# Designing a nanobody against a DUF4440 protein

Our target was a DUF4440 domain-containing protein from Actinomycetes, or possibly one domain of it. The site spanned helix, strand and loop, mixing aromatic and methionine side chains with polar and charged ones.

The target sequence: MTPRSATTDDEAALEQLEQRQAQAWADGDGAAWAATFTDDADFVDWMGGRLHGRPAIEESFQQGFDTFMAATRMSPAAERVVRFVTPDVALVITSGNCVLRPGETRCRPEELSLQTKVAVRRAGNWLFTSFHNSRMRQADPA

The starting binder, a 114-residue nanobody: QVQLVESGGGLVQAGGSLRLSCAASGSISGFYAMGWYRQAPGKQRELVAAITSPGFTEYADSVKGRFTLSRDNAKNTVYLQMNSLKPEDTAVYYCNVIRRGNYWGQGTQVTVSS

In silico complex, binder last:
């Protein structure tokens, strides 16, 4: 009997999870955003601030969506890597993406992100348990 | 409730530097937007620099390359490093924080002499 192996269905489920995140952001829906995380998840912003737990993630994102993040969207990533640590634990690494301002379709080079996300499969469902956002390092200024 | 105290203003000659501080009395943990606005006599208050914890950094075009925002989470403090100051930077500078409300400091005067 072989251990479970990650499948094409698991990769599709991770893509659907990310699509739900992007849609929740576009909708300004903090509850839908937080529902893509486990109840004990961590979100780390690009300035090193940490939100722990689904309630804190929901509250903070909803406040942002109601104010300084209104009408923003997540851009597509320029690069995406999925690596299964176990059949039920995946790393999703995305880079070259950003938060798009209202009406913009391109990222500003100084705002490009490098993100490491950890997804876990529990009871057949994939959710993120860690979402770590950082900025891509820029070349030294001229 | 969040109370904001600006400091670091003063009189400086053109070409000089100042560092403004904005200390929050209370927690600003979680997502927030924080920044600096300024108001010169007879002018409207204008954005100088702002930072958002999940996404953006903005600078007014007139200050890009000269002013830098930074923060110290342990001290609940945001800094505005102002270099290469010009007489047109003369204004009252206000700290602004958006976190479960919209909060403003009392303002700190910056005067740049020629």
């Amino acid at each position: 009997m072989t251990p479970r192996s990650a499948t094409t269905d698991d990769e599709a489920a991770l893509e659907q999870l990310e699509q739900r995140q992007a849609q929740a952001w576009a909708d300004g829906d903090g509850a839908a955003w937080a529902a893509t995380f486990t109840d004990d998840a961590d979100f780390v912003d690009w300035m090193g601030g940490r939100l722990h737990g689904r309630p804190a993630i929901e509250e903070s994102f909803q406040q942002g969506f109601d104010t300084f993040m209104a009408a923003t969207r997540m851009s597509p990533a320029a690069e995406r890597v999925v690596r299964f640590v176990t059949p039920d634990v995946a790393l999703v690494i995305t880079s070259g993406n950003c938060v798009l301002r209202p009406g913009e379709t391109r990222c500003r080079p100084e705002e490009l992100s490098l993100q490491t996300k950890v997804a876990v499969r529990r009871a057949g469902n994939w959710l993120f348990t860690s979402f770590h956002n950082s900025r891509m390092r820029q070349a030294d200024p001229a | 409730q969040v109370q904001l105290v600006e400091s670091g203003g003063g009189l400086v000659q053109a070409g000089g530097s100042l560092r403004l501080s904005c200390a929050a009395s209370g927690s600003i943990s979680g997502f927030y937007a924080m920044g600096w606005y300024r108001q010169a006599p007879g002018k409207q208050r204008e954005l100088v620099a702002a930072i958002t914890s999940p996404g953006f950094t903005e600078y007014a075009d007139s200050v890009k390359g000269r002013f830098t925002l930074s923060r110290d989470n342990a001290k609940n403090t945001v800094y505005l490093q102002m270099n290469s100051l010009k007489p047109e930077d003369t204004a009252v500078y206000y700290c602004n924080v958006i976190r479960r409300g919209n909060y403003w400091g009392q303002g700190t005067q910056v005067t740049v002499s020629s």

Every structure and outcome here came from prediction, not experiment. Residues were numbered sequentially along each chain, without an antibody scheme.

At the outset, the binder's CDR1 placed Phe31 against target Phe43, Leu51, Ser60, Phe61 and Met69. CDR2 reached target Trp46, Phe68 and Arg101, among others, while CDR3 met target Glu59, Gln63, Thr67 and Phe68. A script chose the mutations, each time altering the best design so far, which I'll call the current lead.

## 1. T52A and S53G

In complex with the target, the T52A, S53G variant was predicted to be affinity-neutral. In CDR2, alanine kept threonine's backbone hydrogen bond to target Trp46 and its packing on target Phe68, while position 53 only grazed the surface either way. Threonine's hydroxyl seemed dispensable in this pose. The starting design stayed.

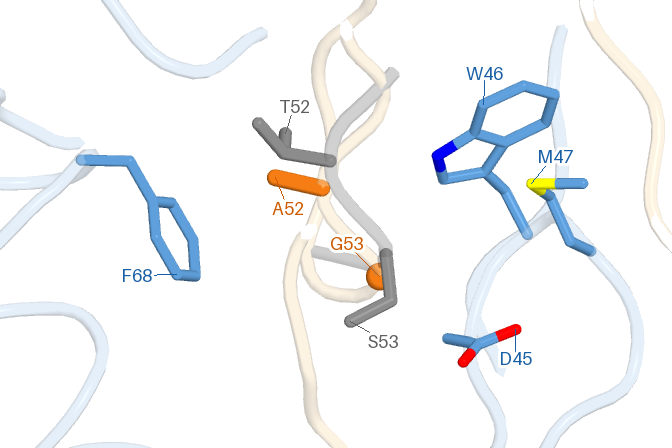
T52A and S53G beside target Asp45, Trp46, Met47 and Phe68, with old side chains gray, new ones orange and target residues blue. In every panel, a dashed line is a polar contact in that particular model; the text counts only contacts that most of the models share.

## 2. G55Q

For G55Q, predicted affinity was essentially unaltered. This CDR2 position kept its backbone hydrogen bond to target Arg135, and glutamine added packing on target Val99. Binder Pro54, however, left target Phe68, so gains and losses may have cancelled. The mutation was not kept.

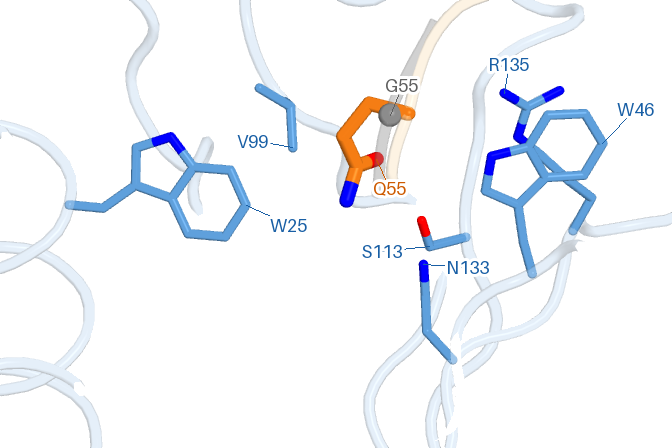
G55Q with target Trp46, Val99 and Arg135.

## 3. F31Y and P54S

After F31Y and P54S, the binder was predicted to hold on far more loosely than the current lead. Binder Phe31 had occupied a largely hydrophobic patch, and binder Pro54 had rested on target Phe68 and Met69. The variant could not be placed reliably. Burying new hydroxyls might have been costly, but I couldn't separate the two mutations.

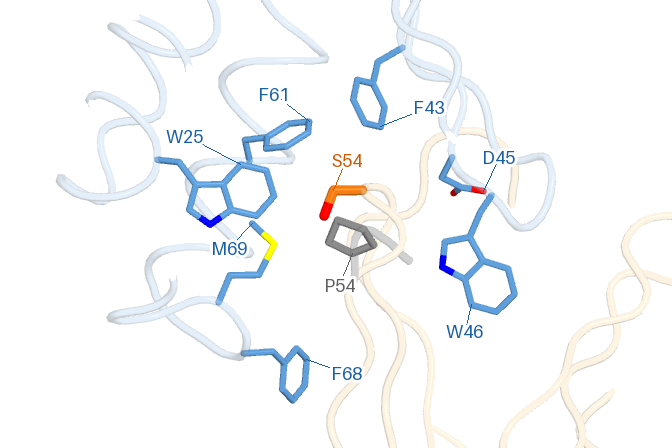
P54S among target Phe61, Phe68 and Met69.

## 4. F31V and A33I

Compared with the current lead, F31V and A33I produced roughly equivalent modelled binding. In CDR1, the smaller Val31 lost target Phe43, Leu51 and Met69, but reached target Phe68 and made a backbone hydrogen bond to target Ser60. Binder Ile33 met target Phe68 as alanine had. One hydrophobic arrangement apparently substituted for another, and the lead stayed.

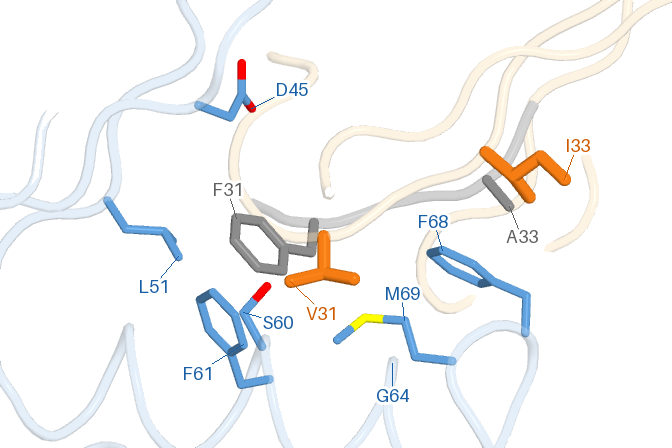
F31V and A33I near target Leu51, Ser60, Phe61 and Phe68.

## 5. G30Y and Y32R

When G30Y and Y32R were introduced into the current lead, predicted binding declined. Both CDR1 residues had only brushed the target, Gly30 near its Leu51 and Ser60, and Tyr32 near its Met47 and Phe68. With no dependable pose for the variant, the contacts left the decline unexplained.

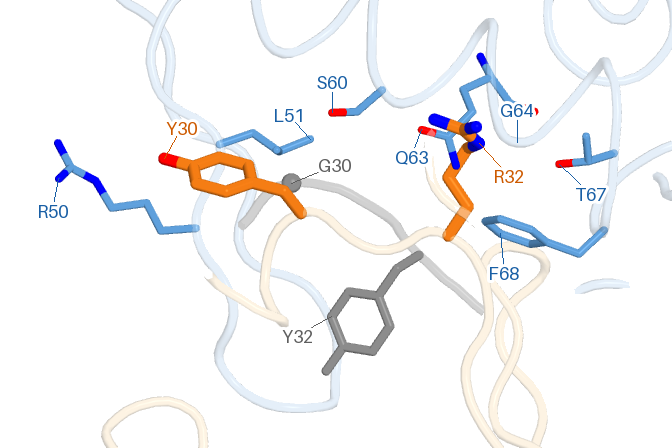
G30Y and Y32R, laid onto the earlier design's pose, with target Leu51, Ser60, Gln63 and Phe68.

## 6. G30N and T52H

The pair G30N and T52H greatly underperformed the current lead in the prediction. Binder Gly30 had made little contact, whereas binder Thr52 had lain against target Phe68, its backbone bonded to target Trp46. No trustworthy pose emerged. A histidine ring may have crowded that spot, although losing glycine's flexibility could also have mattered.

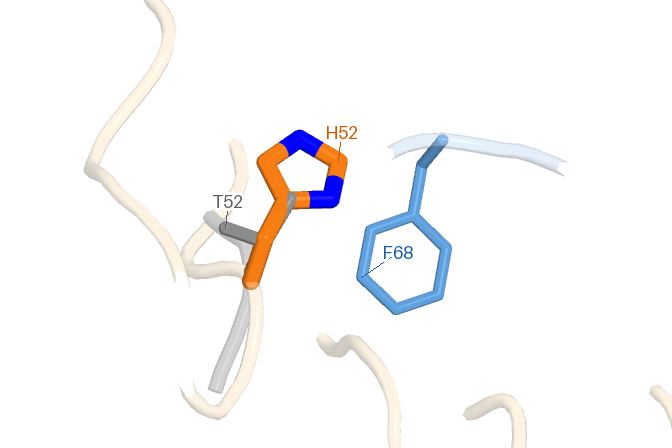
T52H beside target Phe68.

## 7. I98P

In the complex, I98P was predicted to be a strongly affinity-enhancing mutation. Proline kept this CDR3 position's packing on target Thr67 and Phe68 and added a backbone hydrogen bond to target Gln63.

Notice that the pose shifted too. Binder Ala33 also bonded to target Gln63 and framework Leu47 reached target Phe68, while binder Thr52 lost its bond to target Trp46. Proline restricts the backbone, which may have favored this new seating. The variant became the current lead.

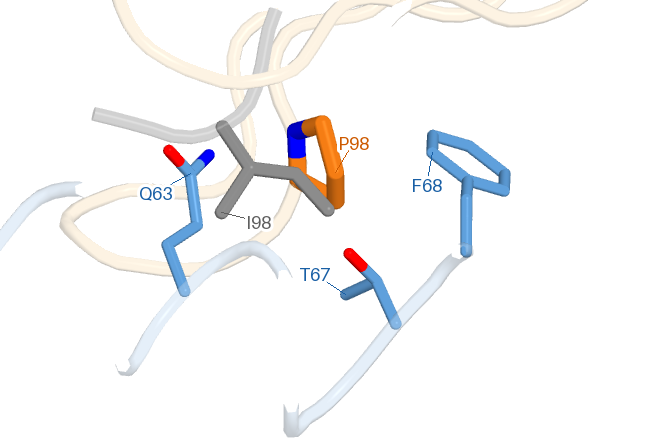
I98P with target Gln63, Thr67 and Phe68, the old binder laid onto the new pose.

## 8. A33P and T52F

For A33P with T52F, computed affinity was severely compromised. Binder position 33 lost its packing on target Phe68 and its backbone hydrogen bond to target Gln63, consistent with proline's lack of an amide hydrogen. Binder Phe52 touched target Phe68 and Met69 as threonine had, adding bulk without new partners. Either mutation could have contributed, and neither was kept.

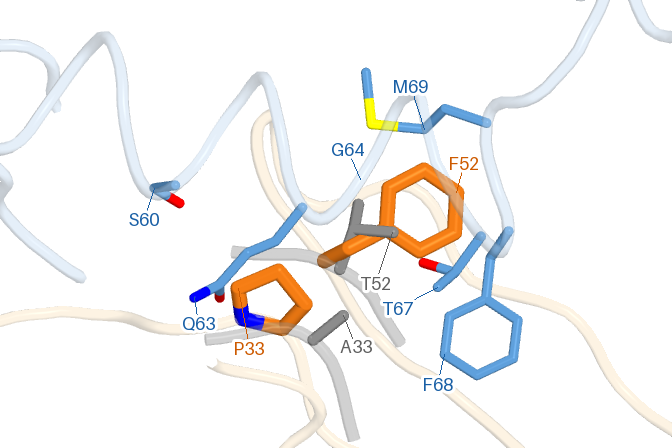
A33P and T52F near target Gln63, Phe68 and Met69.

## 9. S53G and R100G

After S53G and R100G, the binder was expected to grip the target more tightly than the current lead did. In CDR2, position 53 gave up a hydrogen bond to target Ser60. In CDR3, position 100 lost only a glancing contact with target Glu59.

Meanwhile, binder Thr52 gained packing on target Gly64, and binder Pro54 on target Ser60. Glycine may have let CDR2 settle closer, though neither mutation was tested alone. Both entered the current lead.

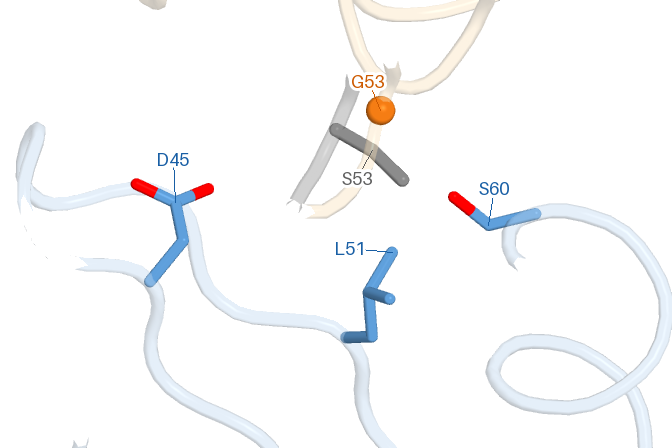
S53G beside target Asp45, Leu51 and Ser60.

## 10. A33Q

Compared with the current lead, A33Q produced much looser predicted binding. This CDR1 alanine had touched target Phe68 and made a backbone hydrogen bond to target Gln63. Glutamine lost that bond but bonded to target Ser60 and packed more widely, while binder Phe31 lost its own bond to that serine. The longer polar side chain probably disturbed its neighbors: new contacts did not guarantee a better design.

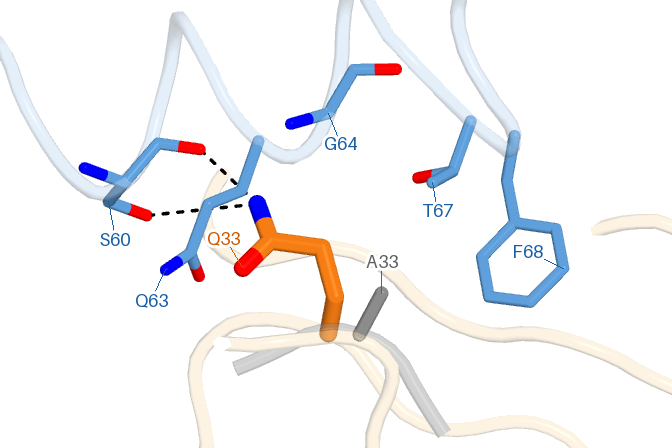
A33Q among target Ser60, Gln63, Gly64 and Phe68.

## 11. T52M

When T52M went into the current lead, modelled binding fell sharply. Methionine still touched target Phe68 and Met69 but lost target Gly64, and binder Pro54 came away from target Ser60. A glycine in a helix allows a close approach, which a long side chain may have prevented.

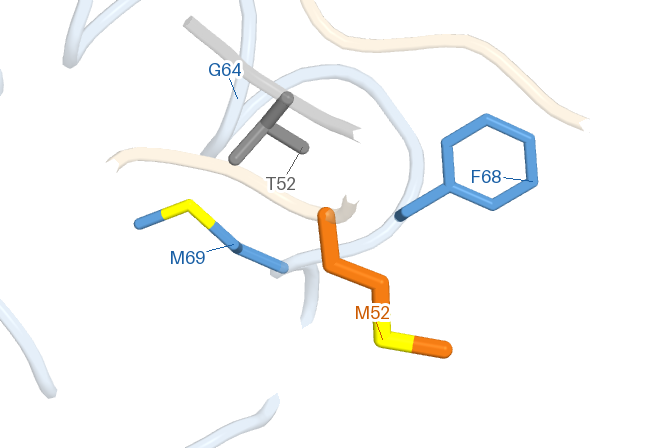
T52M with target Gly64, Phe68 and Met69.

## 12. P54V and F56Y

Set against the current lead, P54V with F56Y was predicted to underperform by a wide margin. Binder position 54 exchanged target Phe43 and Ser60 for target Trp25 and Val99. Binder Tyr56 hydrogen-bonded to the backbone of target Phe68, but lost phenylalanine's packing on that residue and target Met69. The pose shifted, and the new bonds apparently failed to repay the disrupted fit.

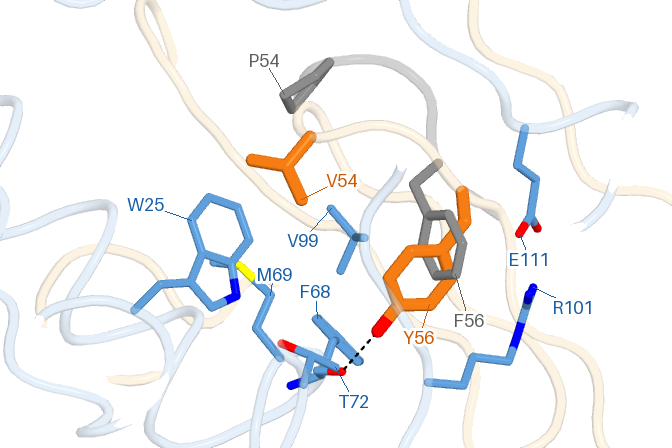
P54V and F56Y with target Trp25, Phe68, Met69 and Val99, the old binder laid onto the new pose.

## 13. M34L and P54Y

The M34L, P54Y variant was computed to be strongly affinity-reducing. Binder Met34 had only skimmed target Phe68, whereas binder Pro54 had nestled among target Phe43, Ser60, Phe61 and Met69. I suspected tyrosine was too large for that space, but with paired mutations and no reliable pose, this remained an inference.

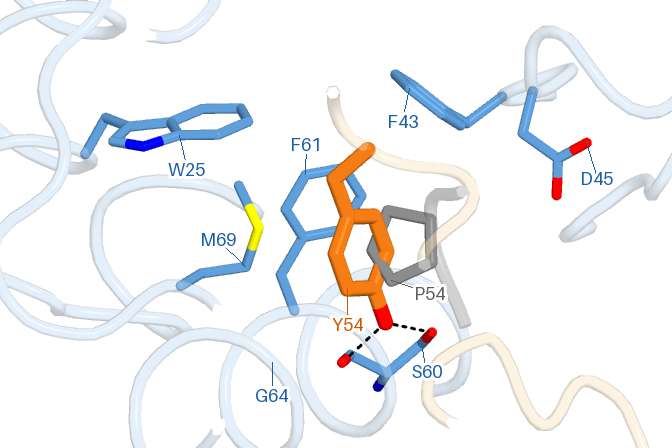
P54Y among target Phe43, Ser60, Phe61 and Met69.

## 14. T52S and P54A

For T52S with P54A, predicted affinity was heavily compromised. Both CDR2 side chains shrank. Binder Ser52 lost target Gly64 and Phe68, and binder Ala54 lost target Phe43 and Ser60. Removing those carbons probably left the hydrophobic surface underfilled.

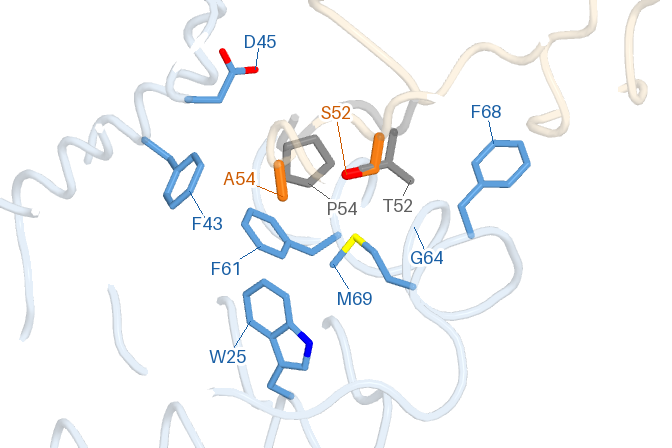
T52S and P54A near target Phe43, Gly64, Phe68 and Met69.

## 15. Y32F and G55S

After Y32F and G55S, the binder's modelled hold was far looser than the current lead's. Without its hydroxyl, binder residue 32 lost the hydrogen bond to target Glu59, along with all steady contact. Binder Ser55 kept glycine's backbone bond to target Trp46 and added contacts with target Trp25, Val99 and Arg135, but its CDR2 neighbors lost packing. Either disturbance could have explained the drop.

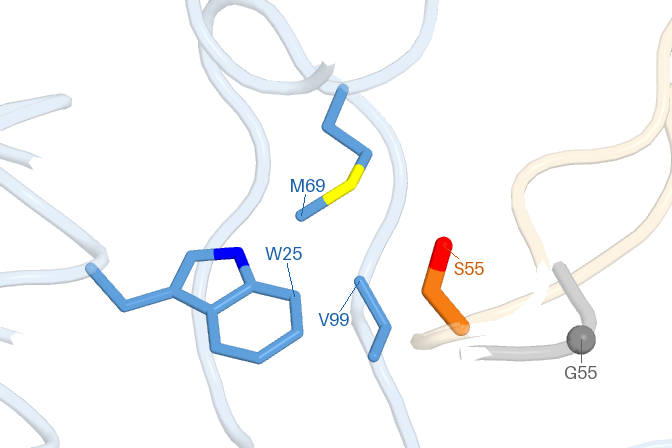
G55S with target Trp25, Met69 and Val99, the old binder laid onto the new pose.

## 16. A33P and P98I

Compared with the current lead, A33P and P98I produced tighter predicted binding. Binder position 33 lost its backbone bond to target Gln63 but added target Thr67 to its packing on target Phe68. The restored binder Ile98 covered both of those residues, where proline had reached only the threonine.

Better nonpolar coverage may have outweighed the lost bond. Recall that A33P had fared very poorly alongside T52F, which suggested that its partner or background had mattered there. Both mutations were carried forward.

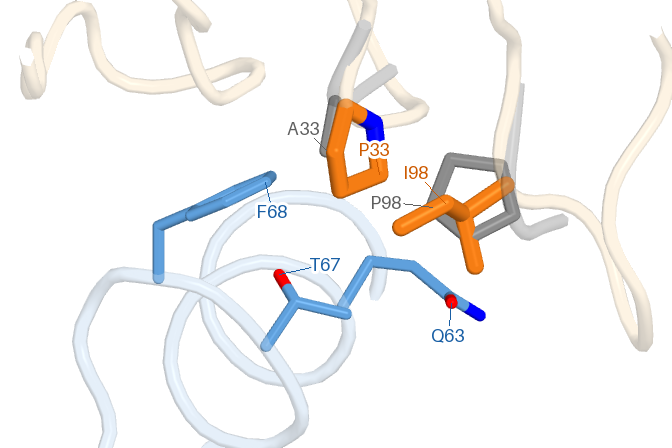
A33P and P98I beside target Gln63, Thr67 and Phe68.

## What this target wanted from a binder

The best design came from trial 16 and differed from the start by A33P, S53G and R100G. It was predicted to bind far better than the start, with a confidently modelled interface.

Its sequence: QVQLVESGGGLVQAGGSLRLSCAASGSISGFYPMGWYRQAPGKQRELVAAITGPGFTEYADSVKGRFTLSRDNAKNTVYLQMNSLKPEDTAVYYCNVIRGGNYWGQGTQVTVSS

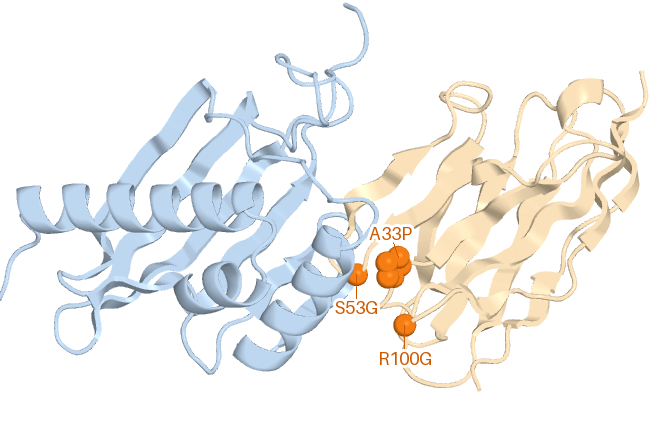
The whole final complex, with the target pale blue, the binder pale orange and side chains that differ from the start as orange spheres.

So what did the predictions favor? First, nonpolar coverage of target Phe68, supplied by binder Pro33, Leu47, Ala50, Thr52, Phe56 and Ile98. Binder Phe31 covered a neighboring patch around target Leu51 and Ser60, although valine was tolerated there in an early pair.

Second, they favored a compact CDR2, with threonine at 52, glycine at 53 and proline at 54, set against target Ser60, Phe61, Gly64 and Met69. Every variant that replaced binder Pro54 fared far worse, though each carried another mutation.

Third, the favored design paired polar groups. Binder Tyr32 hydrogen-bonded to target Glu59, and binder Glu58 and Arg71 formed salt bridges with target Arg101 and Asp45, respectively.

The predictions argued against bulk at binder position 52, glutamine at 33, shrinking 52 and 54 together and, less certainly, removing the hydroxyl at 32. Overall, they favored side chains that fitted closely while letting their neighbors stay seated.